Student: The target is a peptidase C1A papain C-terminal domain-containing protein from Strongyloidea: MLGGGRCVSNERPSKHLSAIDIISCCNDCGYGCSGGQALKAWNYAIREGVPTGGRYGTEGVCKPYYFHPCGRHANQTYYGECPLAHRTPQCFKACHPYYPVGYNEDKIFGKTAYQLPNDEKAIMREIMTNGPVAASMRLHADFAFYRRGVYINTGGRDRGGHAVKIIGWGTENGTPYWLIANSYNFDWGEKGYFRMIRGKNNCKIEEKVVAGTMNVEKYL

The starting binder is a nanobody: ELQLVESGGGLVQAGGSLTVSCAASGRTSGINNMGWSRQAPGKERELVAGITDGGSTFYADSVKGRFTISRDNAKNTLYLQMNSLKPEDTAMYYCAAVILYRGGGRITGVRTYWGQGTQVTVSG

Folding the sequences together gives this model.
């Protein structure tokens, strides 16, 4: 495969913000999948801060994700079959019992939050400069059948908004694409990622893009 | 465990018609969307048609107006009626069924089950 023009932003390495803390404790974030909800989550991070977290079972963090992976997946421990739905967990303002830092002391605060213009090049510059961005897409019925390749909506009813993270871009055989991290299991799509046609506002991916910066430790 | 078995494939002349079907068995109560995809030799698998649990349908541009998807929820069976067949419709046709998982009112996961496929060959 000729991989020419591919660009993926670098991730800062050591710790992630706790998704479960935001999901359970941000009262005004809601569970919508629009750009407005991403901006509200950023504003929560600026106002309240968010402790460290990671995937289920992550060590050395305050609040790893509470829910184990479920169902049978290749190269993954089987924890039982997936329930069809989860309730929102209760807000619990404490770290995992074996974590040595207090909840309030472990918080990382957001510094800035902003919505990007609906402009392919502005989004690309933001990703290259400051890393991945939050985006909202319209979830059409055909998306559920995605396996691999560059997704273009071919039909199907709009089923609502879906929040994703754009981490980079590239070109395949003359077709420009966004490289997008989905929130599903790692065995969905292209190792938990998918690619979507870039520059066409496909599924409205380019119109509610949100970015921000964190008050993080310096790299020394 | 959800299982999908396709049938009805075969050889047909260009301009002809064919119906393929897919029987679902096992865990069928959680199915949301069903659909048909196809894979021609040397090509990527492509979505052909889909149908929601509410009956809404959608089609790839290449088959719109010629193919009709339907499902019989009582029989847990998915159908694809293919009319005005062309040589480029030659492919292995795969049935798919989708289970959606939710957490806090949002989709948190998708599990797609696939059948083993049924061959459709259009001559001429």

All structures and binding outcomes here come from computer models of the pair, not from measurements.

The binder's Arg106, in CDR3, lies against target Tyr31 and hydrogen-bonds to the backbone of target Gly30. How does R106F stack up against the starting design?

Tutor: It is predicted to fall behind, so the start remains the incumbent. The mutant has no reliable pose, which leaves the cause open, though a phenyl ring cannot supply arginine's hydrogen bond.

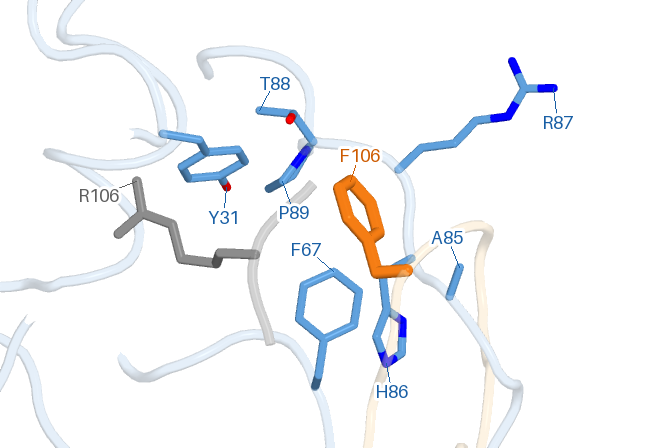
R106F laid onto the earlier pose, with the old side chain gray, the new one orange, and target residues including Tyr31 and His86 blue. Dashes in these pictures mark polar contacts in a single prediction; a bond that most other predictions lack is treated as absent in the text.

Student: The binder's Ala96, at the base of CDR3, touches target Phe145. Does A96W loosen the binder's hold?

Tutor: Yes, the predicted hold is reduced, and alanine stays. Where the mutant sits is uncertain, but tryptophan may be too large for the space beside Phe145.

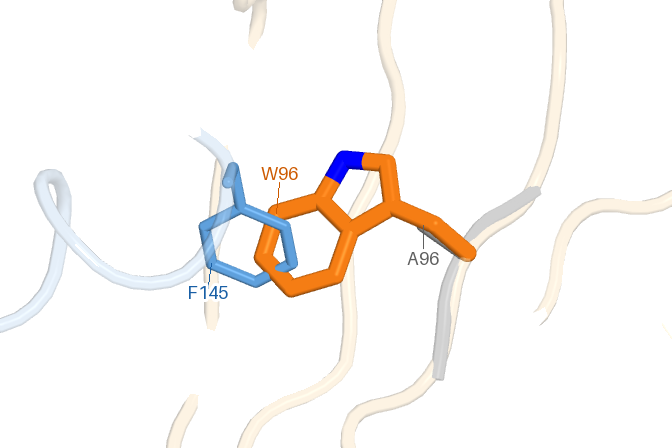
A96W laid onto the earlier pose, beside target Phe145.

Student: Binder Arg102, in CDR3, forms backbone hydrogen bonds with target Leu84 and His86, touches Ala85, and sits near the target's positive Arg159. Does R102F compromise binding?

Tutor: Yes, in the prediction it does. No dependable pose emerges to explain why, but removing a possible charge repulsion apparently does not pay for putting a ring here.

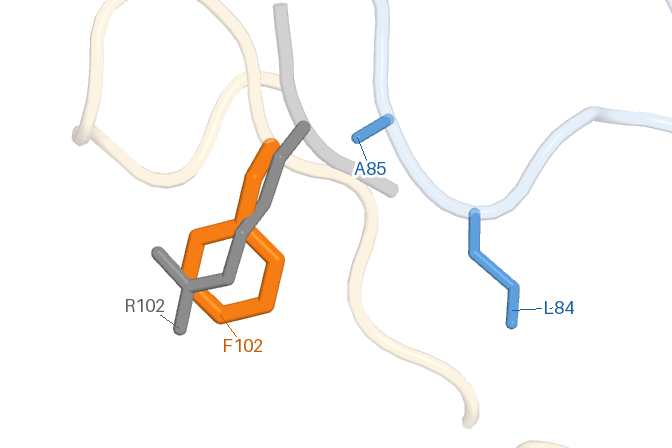
R102F with target Leu84 and Ala85.

Student: Does R102Y, at that same position along target Leu84 to His86, hurt binding?

Tutor: Yes, it hurts predicted binding, and arginine stays. The placement is again uncertain. Since both aromatics lose, a flexible side chain may suit this backbone pairing better than a rigid ring.

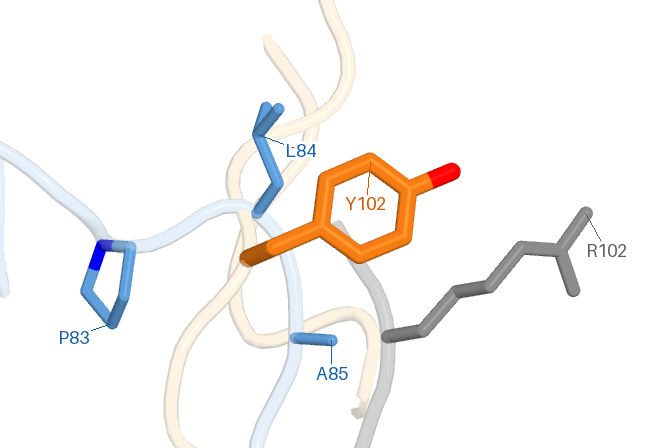
R102Y laid onto the earlier pose, near target Pro83, Leu84 and Ala85.

Student: Binder Gly109, in CDR3, only grazes target Tyr184. True or false: G109D would favor binding.

Tutor: True, as modelled, and it becomes the incumbent. Aspartate just brushes target Tyr184 and Asn185, while binder Arg111 gains contact with target His73. The direct contacts explain little; replacing a flexible glycine may help settle the loop.

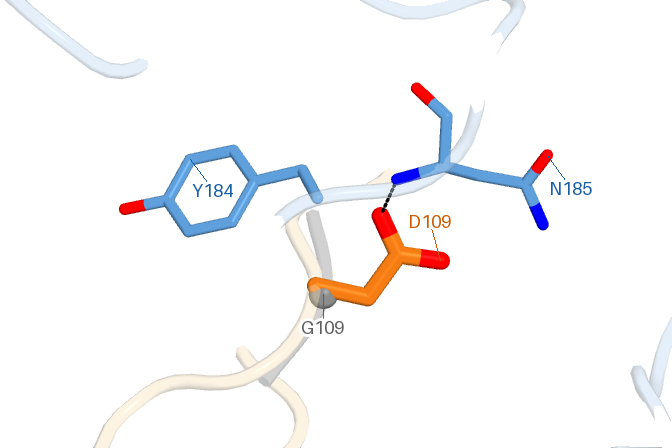
G109D with target Tyr184 and Asn185.

Student: Binder Phe58, in CDR2, rests against target Ala141, Asp142, Phe145, Gly155 and Gly156. Would F58H disrupt binding?

Tutor: Yes, predicted binding is severely disrupted. The new contacts cannot be assigned with confidence, but the smaller, more polar histidine probably covers this patch of helix and glycines less well.

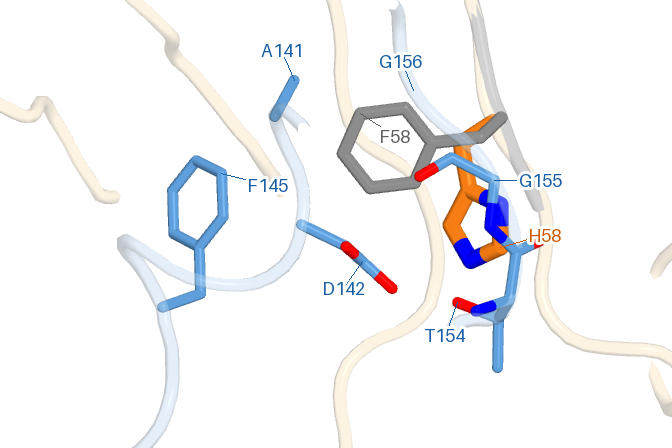
F58H laid onto the earlier pose, near target Ala141, Asp142, Phe145, Gly155 and Gly156.

Student: Binder Gly30, in CDR1, scarcely reaches target Leu84. How does G30A compare with the incumbent?

Tutor: It comes out ahead in the prediction and is carried forward. Alanine nestles against Leu84, and binder Ile107 gains contact with target Leu139. The added methyl group plausibly fills a small hydrophobic gap.

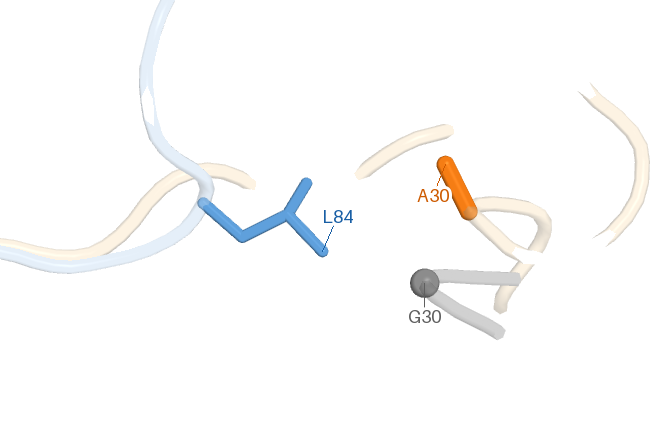
G30A beside target Leu84.

Student: In this incumbent, binder Arg106 touches target Tyr31 and hydrogen-bonds to the backbone of target Gly161. Does R106P weaken the hold?

Tutor: Yes, the modelled hold is weaker. Proline keeps the Tyr31 contact without the hydrogen bond. Its ring also restricts the backbone, which may be awkward for this loop.

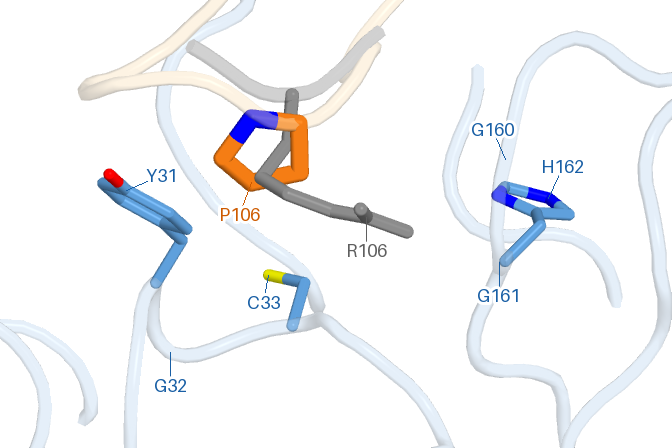
R106P with target residues including Tyr31, Gly161 and His162.

Student: Binder Thr108, in CDR3, skims target Ser183 and Tyr184. Does T108I compromise binding?

Tutor: No, it is predicted to match the incumbent, which keeps threonine. Isoleucine leans on target His86, but that new contact brings no evident advantage.

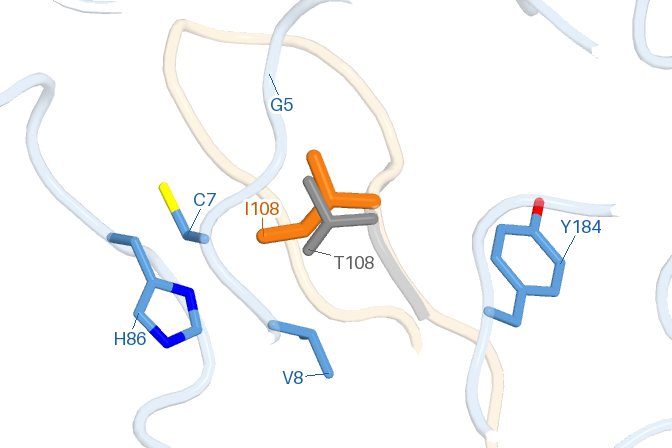
T108I with target residues including His86 and Tyr184.

Student: The backbone of binder Gly104, in CDR3, hydrogen-bonds to that of target His86. Does G104K hurt binding?

Tutor: Yes, computed binding suffers. Lysine lies against target Tyr31, and the bond to His86 is gone. Glycine may permit a close approach or a backbone bend that lysine cannot manage.

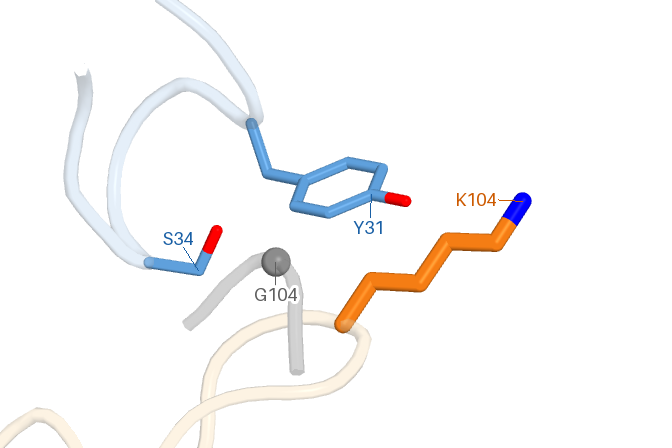
G104K near target Tyr31 and Ser34, with the old binder laid onto the new pose.

Student: Binder Asn33, in CDR1, contacts target Phe145. True or false: N33D would favor binding over the incumbent.

Tutor: True, by prediction, and the replacement is kept. Aspartate forms a salt bridge with target Arg159, while binder Ile107 trades contact with target Tyr184 for Arg159. The likely benefit is a complementary charge with almost no change in size.

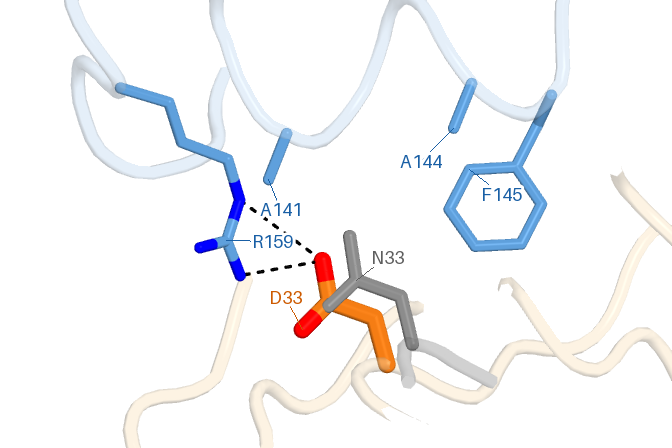
N33D with target Ala141, Ala144, Phe145 and Arg159.

Student: Binder Ser56, in CDR2, has no consistent contact with the target. Would S56G disrupt binding?

Tutor: No, modelled binding looks undisturbed, and serine stays. Glycine makes no lasting contact either, so there seems to be little at stake here.

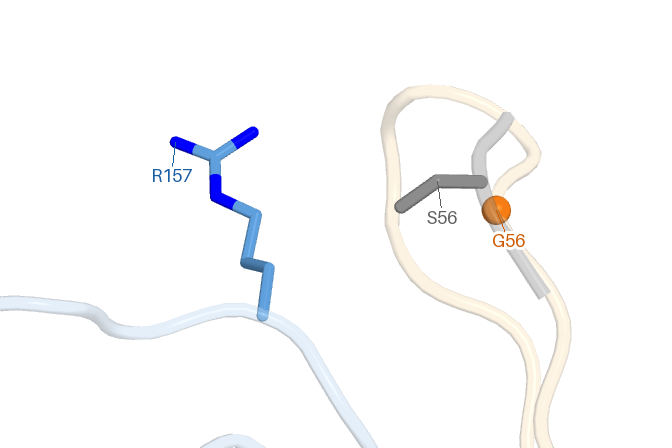
S56G with target Arg157.

Student: Binder Ala96 still touches target Phe145. How does A96Y stack up against the incumbent?

Tutor: Far behind it in predicted binding. Tyrosine also touches Phe145, but binder Ile107 switches from target Arg159 back to Tyr184. As with tryptophan, bulk is the likely problem, perhaps displacing the surrounding interface.

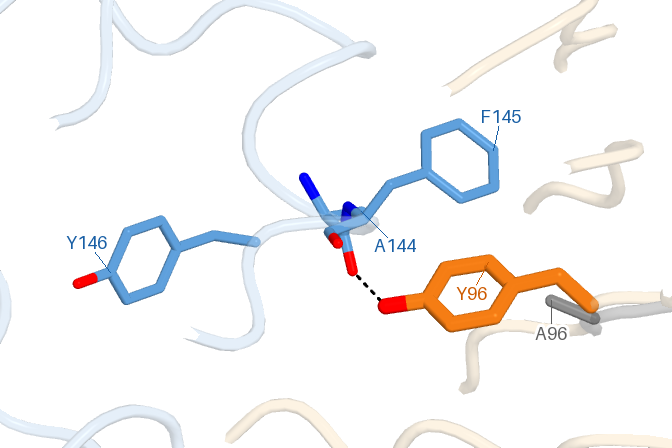
A96Y with target Ala144, Phe145 and Tyr146.

Student: Binder Phe58 still spans target Ala141, Asp142, Phe145, Gly155 and Gly156. Does F58P reduce the hold?

Tutor: Yes, the expected hold is reduced. Proline reaches only Gly156 and loses the helix contacts. Together with the histidine mutant, this suggests the patch needs a broad, nonpolar ring.

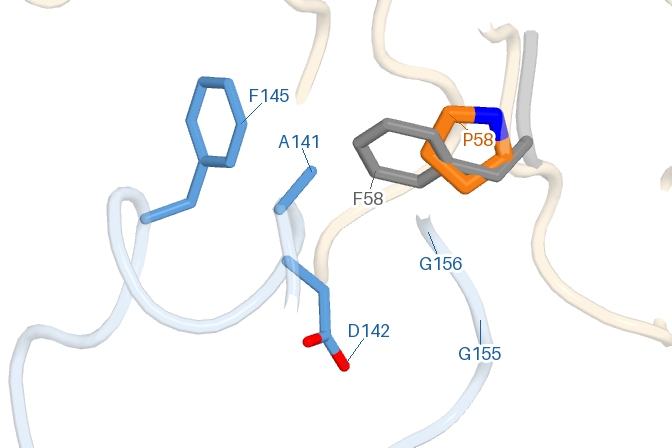
F58P with target Ala141, Asp142, Phe145, Gly155 and Gly156.

Student: Binder Arg111, in CDR3, rests on target His73. Does R111Q compromise binding?

Tutor: No, the prediction puts it level, and arginine stays. Glutamine hydrogen-bonds to the backbone of target Arg72, binder Glu1 gains a salt bridge to that residue, and binder Arg102 is no longer close to target Arg159. These changes may simply offset the lost His73 contact.

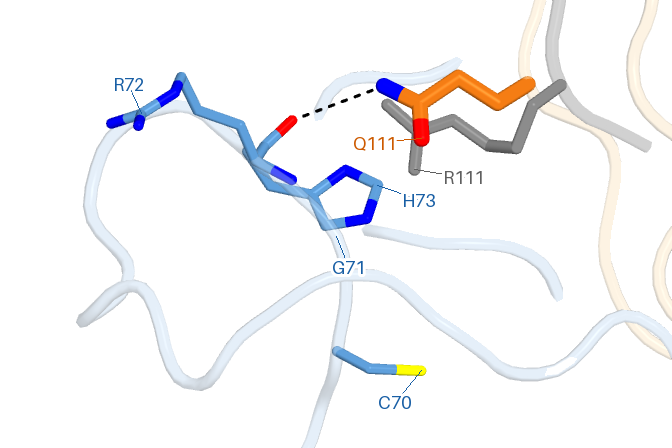
R111Q with target Cys70, Gly71, Arg72 and His73.

Student: Binder Leu100, in CDR3, lies against target Arg159. Does L100W hurt binding?

Tutor: No, predicted binding is essentially unchanged, so leucine is retained. Tryptophan touches target Ala144 as well as Arg159. Binder Asp53 gains a salt bridge to Arg159 while binder Ile107 loses contact with it, so gains and losses may cancel.

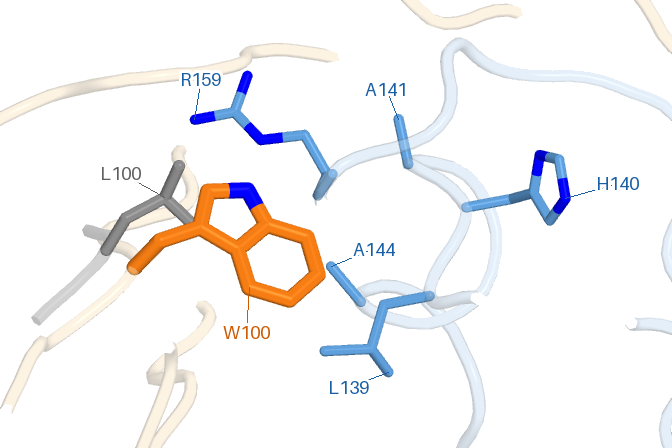
L100W with target residues including Leu139, Ala144 and Arg159.

Student: Binder Arg106 now makes only glancing contact with target Tyr31 and Ser34. True or false: R106V would favor binding.

Tutor: True in the models, making this mutant the incumbent. Valine sits against Tyr31, and binder Arg27 gains contact with target Glu81. A compact hydrophobic side chain may fit without phenylalanine's bulk or proline's backbone constraint. Those two appear in earlier backgrounds, though, where arginine has a hydrogen bond to lose, so the comparison is imperfect.

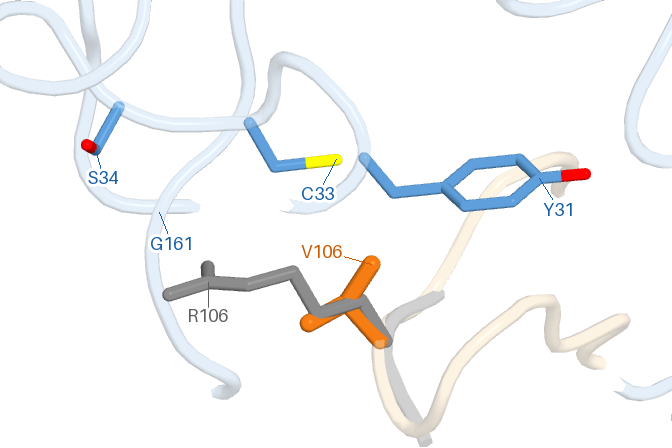
R106V with target Tyr31, Cys33, Ser34 and Gly161.

Student: Which design ranks best overall?

Tutor: The one carrying G30A/N33D/R106V/G109D. It is predicted to bind far better than the start, and its interface is modelled with confidence. Its sequence is: ELQLVESGGGLVQAGGSLTVSCAASGRTSAINDMGWSRQAPGKERELVAGITDGGSTFYADSVKGRFTISRDNAKNTLYLQMNSLKPEDTAMYYCAAVILYRGGGVITDVRTYWGQGTQVTVSG

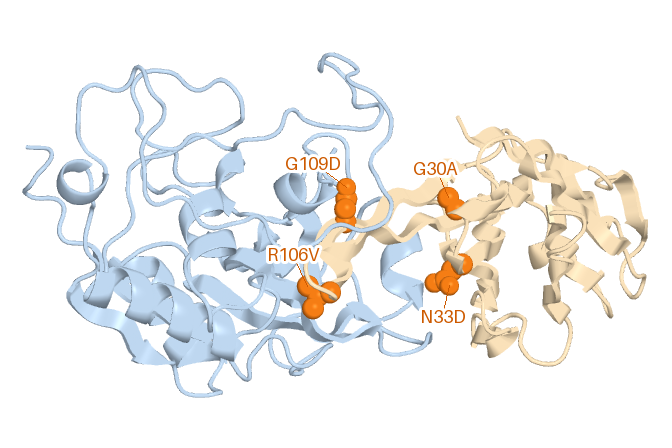
The whole final complex, with the target pale blue, the binder pale orange, and side chains that differ from the start as orange spheres.

Student: What does this target want from a binder?

Tutor: The predictions favor close nonpolar cover of the target's helical patch from Ala141 to Phe145. The binder supplies a broad ring at Phe58 and a small side chain at Ala96, supported by Leu47, Val98 and Trp114. Near target Arg159 they favor negative charge, notably binder Asp33, which Asp53 joins in the final model.

Along target Leu84 to His86, they favor keeping binder Arg102 and Gly104, whose backbones pair with the target's. Modest hydrophobic groups do well nearby, with binder Ala30 on target Leu84 and binder Val106 on target Tyr31. Aspartate is preferred to glycine at binder position 109, beside target Tyr184, though the reason is less clear.

On the binder, the predictions argue against large aromatics at 96, phenylalanine or tyrosine at 102, histidine or proline at 58, lysine at 104, and phenylalanine or proline at 106. The replacements at 56, 100, 108 and 111 leave predicted binding about level, even though most of them make new contacts, so a new contact alone is not enough to expect a better binder.